Engineer: The target is a transcription factor zinc-finger domain-containing protein from an unclassified Massilia, possibly just one domain of it: MEAYWYKVCPRCDGQGRLVICKRSDNGALFFHCDECEAAWNTAPEIGDPGKVFMGLDIPATRAGMDDIARHGWTQYAKKPYHK

The starting binder is an antibody Fv: VH: QVQLQQSDAELVKPGASVKISCKASGYTYKKYFMHWVKQKPEQGLEWIGYIFHYNGGTKYNEKFKGKATLTADKSSSTAYMQLNSLTSEDSAVYFCKMSGYDYWGQGTTLTVSS VL: DIVMTQSQKFMSTSLGNRVSVTCKASQNIDNDLAWFQQKPGQSPKTLIYSASYRVSGVPDRFTGSGSGTDFTLTINNVQSEDLAEYFCQQYYDKPPTFGGGTKLEIK

In silico complex, binder last:
Amino acid sequence: MEAYWYKVCPRCDGQGRLVICKRSDNGALFFHCDECEAAWNTAPEIGDPGKVFMGLDIPATRAGMDDIARHGWTQYAKKPYHK
Amino acid sequence: QVQLQQSDAELVKPGASVKISCKASGYTYKKYFMHWVKQKPEQGLEWIGYIFHYNGGTKYNEKFKGKATLTADKSSSTAYMQLNSLTSEDSAVYFCKMSGYDYWGQGTTLTVSS
Amino acid sequence: DIVMTQSQKFMSTSLGNRVSVTCKASQNIDNDLAWFQQKPGQSPKTLIYSASYRVSGVPDRFTGSGSGTDFTLTINNVQSEDLAEYFCQQYYDKPPTFGGGTKLEIK
Repeated sequence: MEAYWYKVCPRCDGQGRLVICKRSDNGALFFHCDECEAAWNTAPEIGDPGKVFMGLDIPATRAGMDDIARHGWTQYAKKPYHK
Repeated sequence: QVQLQQSDAELVKPGASVKISCKASGYTYKKYFMHWVKQKPEQGLEWIGYIFHYNGGTKYNEKFKGKATLTADKSSSTAYMQLNSLTSEDSAVYFCKMSGYDYWGQGTTLTVSS
Repeated sequence: DIVMTQSQKFMSTSLGNRVSVTCKASQNIDNDLAWFQQKPGQSPKTLIYSASYRVSGVPDRFTGSGSGTDFTLTINNVQSEDLAEYFCQQYYDKPPTFGGGTKLEIK
């Protein structure tokens, strides 16, 4: 399954990539930094220290294109994610 | 609240080395970068590099490779920057910055004088 | 390295005026730009990230605009506490680099 990332993470000054992820409990999508683990629920909130969350208690996976398209997030799937 | 406390100002001779410390307290998440930034009087800011608290990984601006060495002591939550072979060009204020926007140390002034 | 240029080193204004601080990147950086404020004797403070998004708690008289290579920080209704130096920083590519700064003086 191919995963996607949107942009570099502003919290770690561009060190990480914001990967599109899916919560296992409800299927909601969010952005997650692959280095500092900062996360945001929506694109406009990316970088806002008042909206960031860290260390999810709820399992999540990387979102595939089927989930991304279903949520109307294709505009954020800018680059294939390879780690 | 997160606080970063840096070591005191240093006055040193050319050719010496110094080690500047940055002690973190009040943080809640352990996967953070500690960045170091140089600010010369009447000049801008320069990024030196980071140390990743979680695994000790480092990255350096090429300009500072060989000049700066970044280390950390996880048990004391303290990051260190060693500056070697000091010249007057190294006279500056040095900041540590934790990943996040408002987590800066107070700065450590280094004066290298002949 | 991506060079960030702030062509105005000093700006002087009066209370209540609008001022614009500019920053130019030597190559496209999309919107991966932050603005910092540094008051005299203090550490820097982040005002704007992603070119146009305000950090929570920053007054809405601070606005950021631009993308690609040309960026602007606009301060509306300048207040006495806005006496500071303003820096841009790109985080698009390594190493992150800063503009040279613009000192705002209030008459």

How does it sit?

Analyst: All structures and outcomes here are computed, not measured. H: and L: mark the binder's heavy and light chains, each numbered sequentially; target residues have no prefix.

The Fv gathers around the target loop from V8 to Q15. H:K97 forms a salt bridge with D13, L:Y91 lies against V8, P10, D13 and G14, and H:F33 covers C12, Q15, E35 and C36. On the flanks, H:K31 pairs with E37 and L:D32 with K7, while H:Y101 rests on R11, G47 and P49.

Engineer: Does L:Y49→F make the binder less effective?

Analyst: Yes, it is predicted to be less effective. This framework tyrosine only grazes G47, yet without its hydroxyl the complex has no reliable pose. So light a contact does not explain the loss. Tyrosine stays.

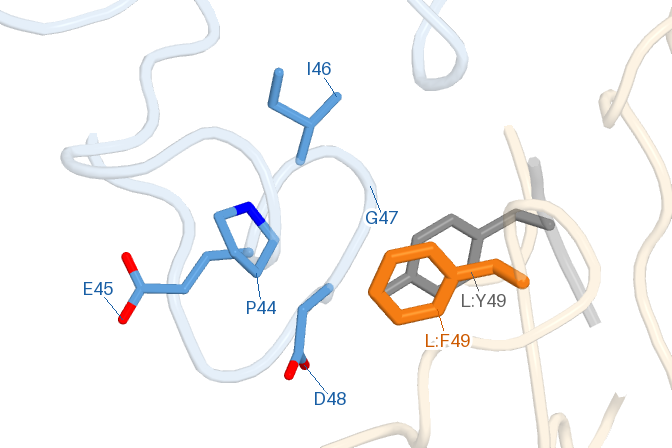
L:Y49→F near target P44 to D48, with the old side chain gray, the new one orange and target residues blue. Only one of the repeated predictions is pictured each time, with dashes for its possible hydrogen bonds; only those that persist from model to model count as bonds in the text.

Engineer: Would L:P95→T be a step backward?

Analyst: No, a predicted step forward, and it is kept. Neither residue at this CDR-L3 position holds a steady target contact, but neighboring L:K94 gains a backbone hydrogen bond to Q15, while also nearing the like-charged R17. Removing proline may let the loop settle differently.

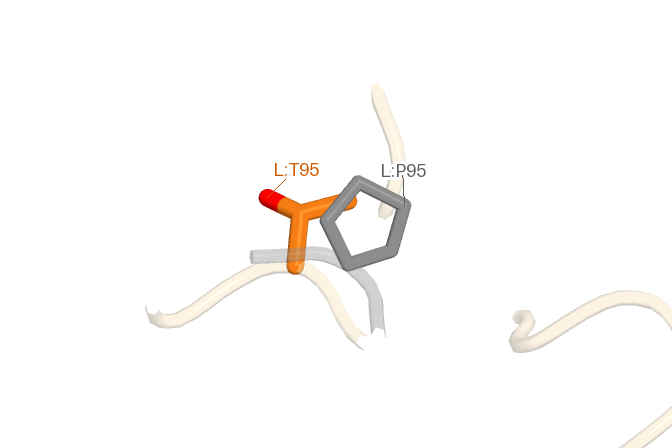
L:P95→T, with no target residue close enough to draw.

Engineer: How would you describe the impact of H:K31→W?

Analyst: Negative, going by the prediction. In CDR-H1, tryptophan makes hydrogen bonds with R11 and C36 and lies against F53 and M54, but the E37 salt bridge disappears. H:Y29 also leaves M54, and H:Y101 leaves P49. The new contacts apparently cannot repay those losses, so lysine stays.

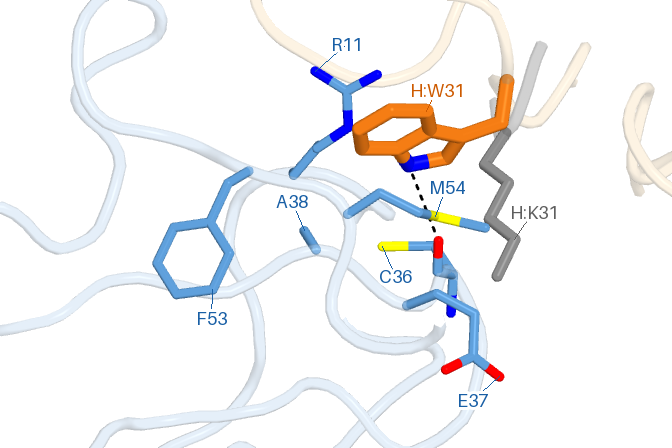
H:K31→W near target R11, C36, E37, F53 and M54, with the old binder laid onto the new pose.

Engineer: Does L:Y53→R/L:Y92→E weaken binding?

Analyst: No, predicted binding strengthens, and both carry forward. In CDR-L2, a glancing contact with P44 gives way to a salt bridge with D48, though L:Y49 loses its contact there. In CDR-L3, L:E92 brushes V8 as the tyrosine did. This trial cannot divide the credit.

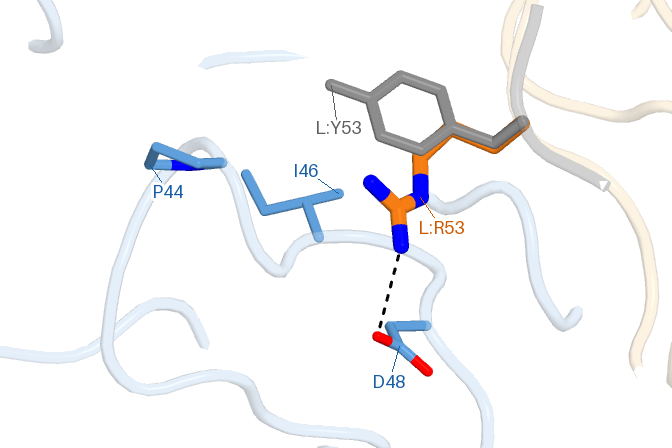
L:Y53→R beside target P44, I46 and D48.

Engineer: Would L:N31→D set the binder back?

Analyst: No, the prediction is more like standing still. This CDR-L1 residue trades a hydrogen bond to K7 for a salt bridge. The cost of drawing a charge away from water may offset the added attraction. Asparagine remains.

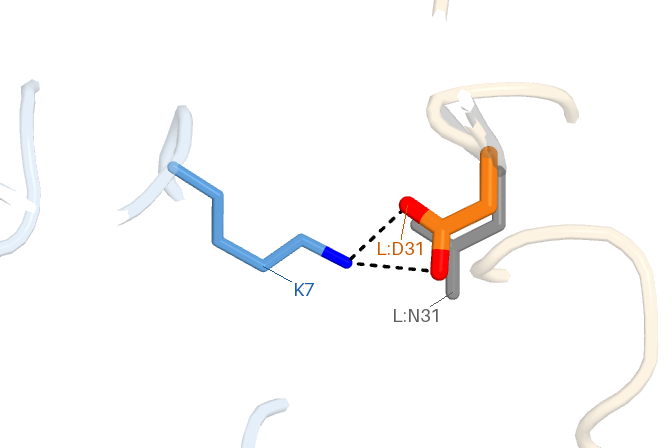
L:N31→D beside target K7.

Engineer: What is the impact of H:S99→R?

Analyst: Negative, as modelled. The small CDR-H3 serine sits against C12, whereas arginine lies against R11. H:H35 gains contact with D13, but a long cation beside another arginine is plausibly a poor fit. Serine stays.

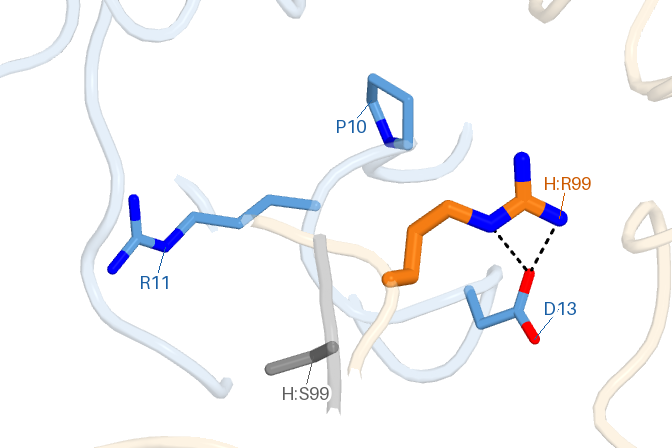
H:S99→R near target P10, R11 and D13, with the old binder laid onto the new pose.

Engineer: Does L:P96→L render the binder less effective?

Analyst: No, it is computed to be more effective, and becomes the best design so far. Both side chains only skim D13 and Q15 from CDR-L3, but H:H35 gains a hydrogen bond to D13, so the benefit may be indirect.

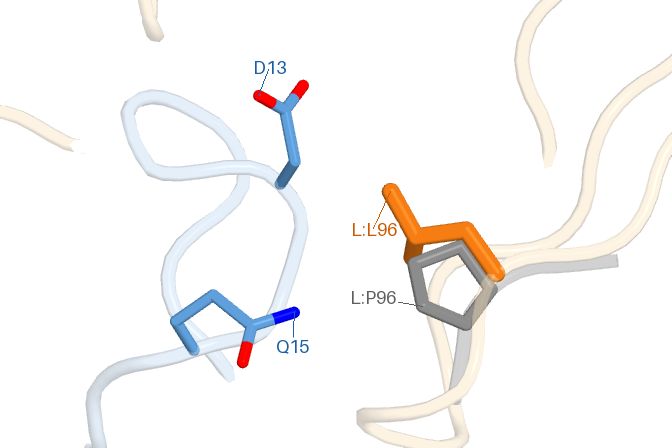
L:P96→L near target D13 and Q15.

Engineer: Would H:K97→D be a step backward?

Analyst: Yes, predicted binding worsens sharply. At the base of CDR-H3, the salt bridge to D13 is replaced by two negative charges close together, and H:Y101 loses P49. Turning attraction into repulsion is the likely cause. Lysine is retained.

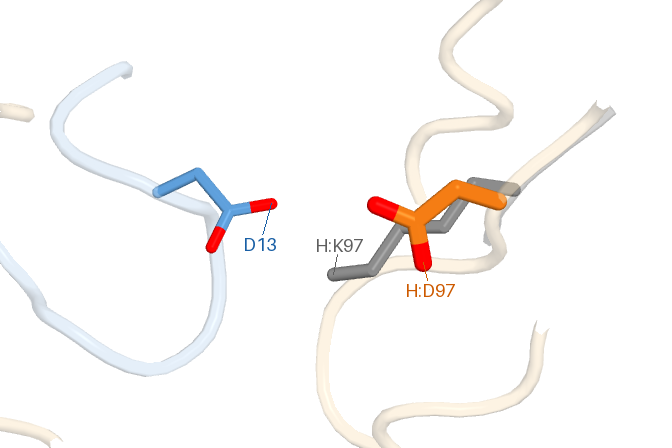
H:K97→D beside target D13.

Engineer: How does L:K94→N affect binding?

Analyst: Very negatively, by the prediction, so it is dropped. Asparagine keeps the backbone hydrogen bond to Q15 and adds a bond to the backbone of G14, while L:L96 settles against D13. However, lysine's packing against Q15 is gone, suggesting that its long side chain matters more than these additions.

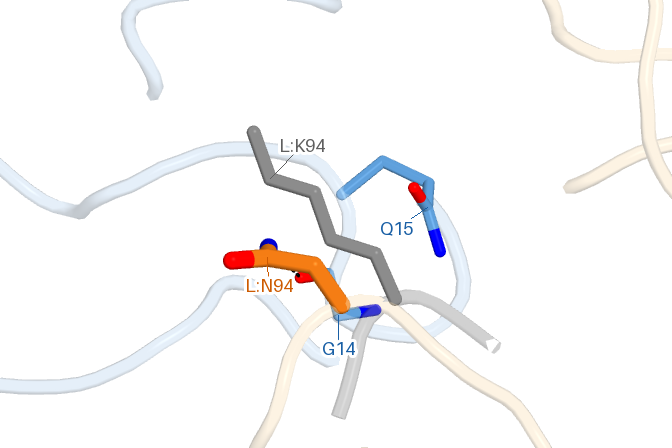
L:K94→N beside target G14 and Q15.

Engineer: Does L:V55→L make the binder less effective?

Analyst: No, it is expected to bind better, and leucine is kept. By now this CDR-L2 valine has no persistent target contact, and neither does its replacement. Elsewhere, L:L96 comes to rest against D13. A subtle repositioning is possible, but local contacts offer no explanation.

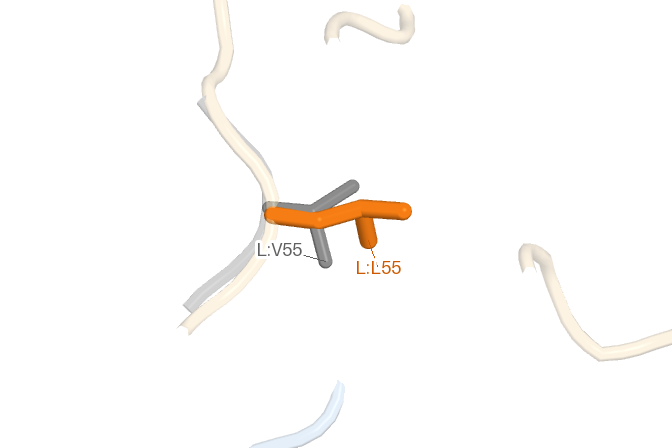
L:V55→L, with no target residue near enough to show.

Engineer: Would H:Y29→I lose ground?

Analyst: No, predicted binding stays about level. The CDR-H1 tyrosine bonds to the backbone of C36 and lies against C36, E37 and M54. Isoleucine merely grazes R11, and H:Y27 loses its hydrogen bond to that residue. These contacts seem dispensable, but with nothing gained, tyrosine stays.

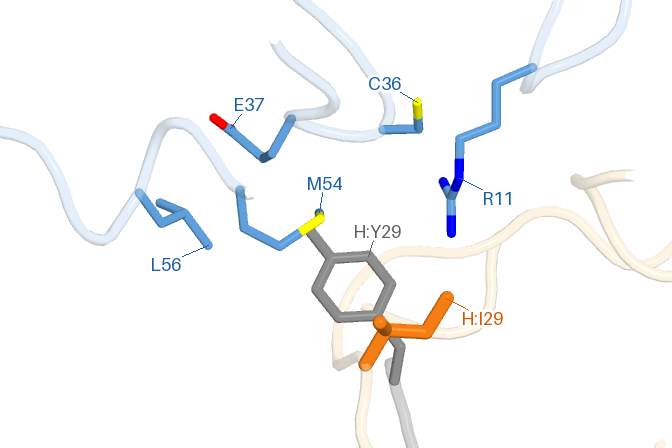
H:Y29→I among target R11, C36, E37, M54 and L56.

Engineer: How would you describe the impact of H:Y29→D/L:Y91→S?

Analyst: Negative in the prediction, and neither is kept. H:D29 gains a salt bridge to R11, but in CDR-L3, serine retains only D13 from the patch that L:Y91 covered. Since H:Y29 tolerates isoleucine, losing the light-chain ring is the likelier cause, though the substitutions are not separated.

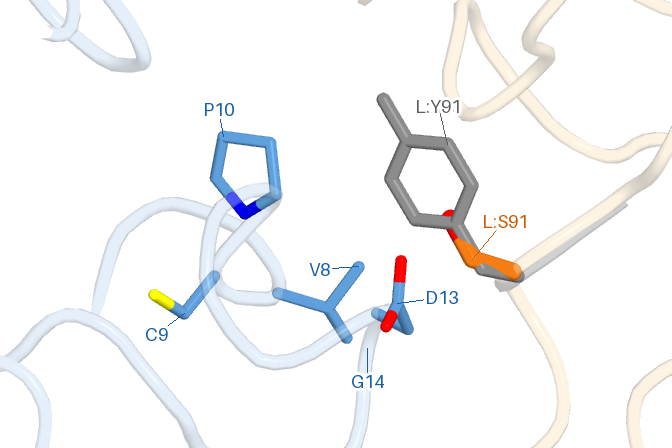
L:Y91→S against target V8, P10, D13 and G14.

Engineer: Does L:K94→D weaken the binder?

Analyst: Yes, predicted binding is far weaker. The backbone hydrogen bond to Q15 survives, but packing against Q15 again vanishes, and H:Y29 loses its bond to C36. Asparagine and aspartate both lack lysine's length and positive charge, so either property could matter. Lysine stays.

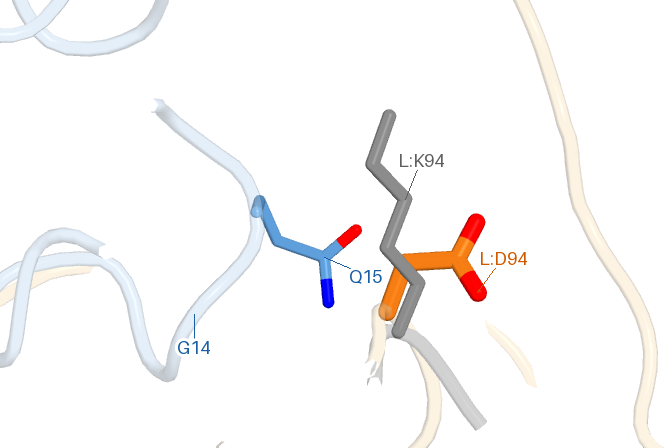
L:K94→D beside target G14 and Q15.

Engineer: Would H:H35→F/L:S50→N be a step backward?

Analyst: No, a computed step forward, and both join the best design so far. In CDR-H1, phenylalanine gives up histidine's hydrogen bond to D13 but lies against both D13 and Q15. In CDR-L2, where serine just brushed P10, asparagine sits against it and hydrogen-bonds to K7 and the backbone of I46. H:Y29 loses its bond to C36. Either substitution, or both, could supply the gain.

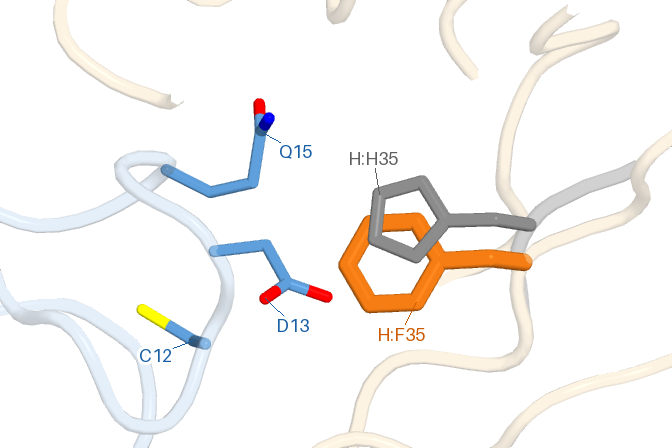
H:H35→F beside target C12, D13 and Q15.

Engineer: What impact does H:F33→E/H:Y101→F have?

Analyst: A strongly negative one, as predicted, so both are discarded. In CDR-H1, H:F33 covers C12, Q15 and E35; in CDR-H3, H:Y101 rests on G47 and P49 and bonds to the G47 backbone. The variant cannot be placed reliably. Glutamate might repel E35, and the missing hydroxyl might cost that bond, but neither effect is isolated.

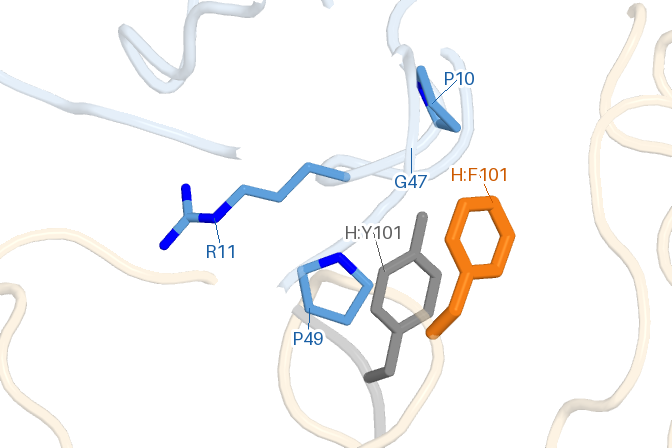
H:Y101→F near target P10, R11, G47 and P49.

Engineer: Does L:Y91→K render the binder less effective?

Analyst: Yes, far less effective in the prediction. Lysine gains a salt bridge to D13 but abandons V8, P10 and G14. D13 already has H:K97 as a partner, and another charge probably cannot replace a broad ring. Tyrosine stays.

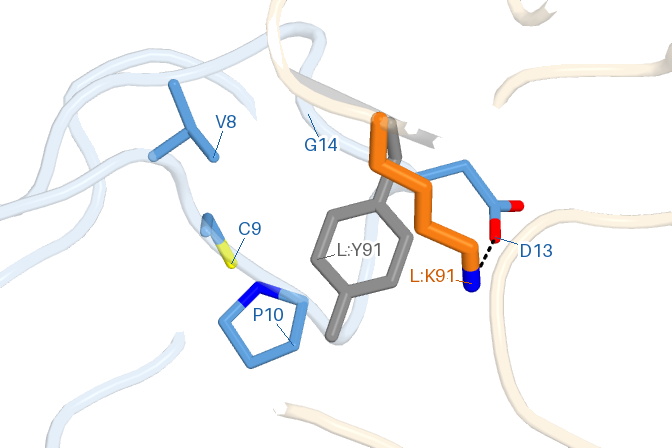
L:Y91→K against target V8, P10, D13 and G14.

Engineer: Would the reversal L:R53→Y be a step backward?

Analyst: No, modelled binding more or less stands still. Arginine now hydrogen-bonds to the backbone of P44 instead of pairing with D48, and tyrosine only brushes P44. Arginine is retained, though it seems unnecessary in this background.

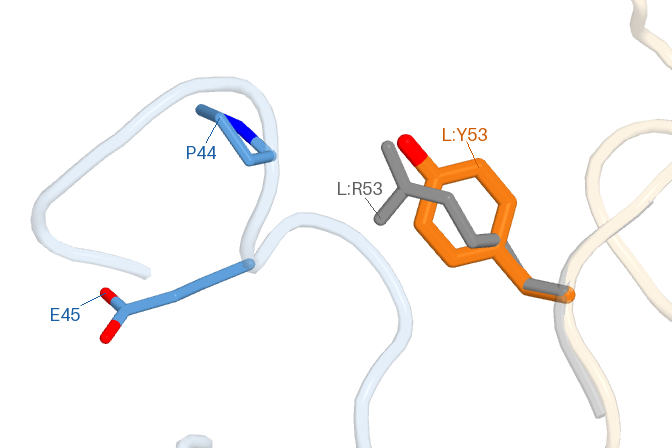
L:R53→Y near target P44 and E45.

Engineer: Which design comes out best overall?

Analyst: The one carrying H:H35→F/L:S50→N/L:Y53→R/L:V55→L/L:Y92→E/L:P95→T/L:P96→L. It is predicted to bind far better than the start, with a confidently modelled interface: VH: QVQLQQSDAELVKPGASVKISCKASGYTYKKYFMFWVKQKPEQGLEWIGYIFHYNGGTKYNEKFKGKATLTADKSSSTAYMQLNSLTSEDSAVYFCKMSGYDYWGQGTTLTVSS VL: DIVMTQSQKFMSTSLGNRVSVTCKASQNIDNDLAWFQQKPGQSPKTLIYNASRRLSGVPDRFTGSGSGTDFTLTINNVQSEDLAEYFCQQYEDKTLTFGGGTKLEIK

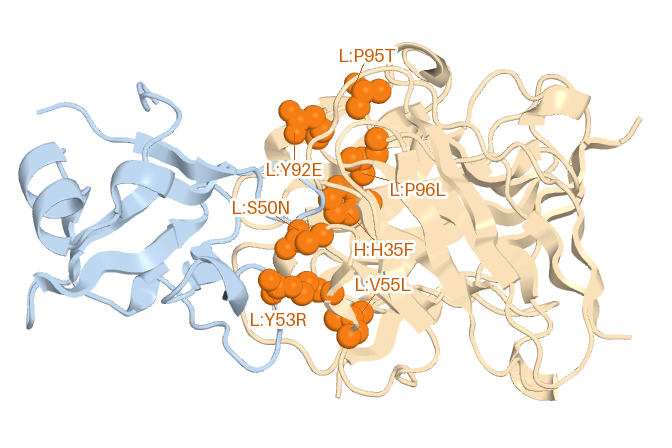
The whole final complex, with the target pale blue, the binder pale orange and side chains that differ from the start as orange spheres.

Engineer: What does this target want from a binder?

Analyst: The predictions favor a close fit around its V8 to Q15 loop: a positive charge at H:97 for D13, a broad aromatic ring at L:91, lysine at L:94 along Q15, and a small residue at H:99 beside C12. On the flank, they prefer lysine to tryptophan at H:31, facing E37.

From paired substitutions only, they favor phenylalanine at H:35 with asparagine at L:50, and keeping H:F33 with H:Y101. They also favor tyrosine at L:49, threonine at L:95 and leucine at L:55 and L:96, which may act partly by positioning other residues. H:29, L:31 and L:53 appear more tolerant.

They disfavor an acid at H:97, arginine at H:99, short polar residues at L:94, and trading the ring at L:91 for an extra salt bridge.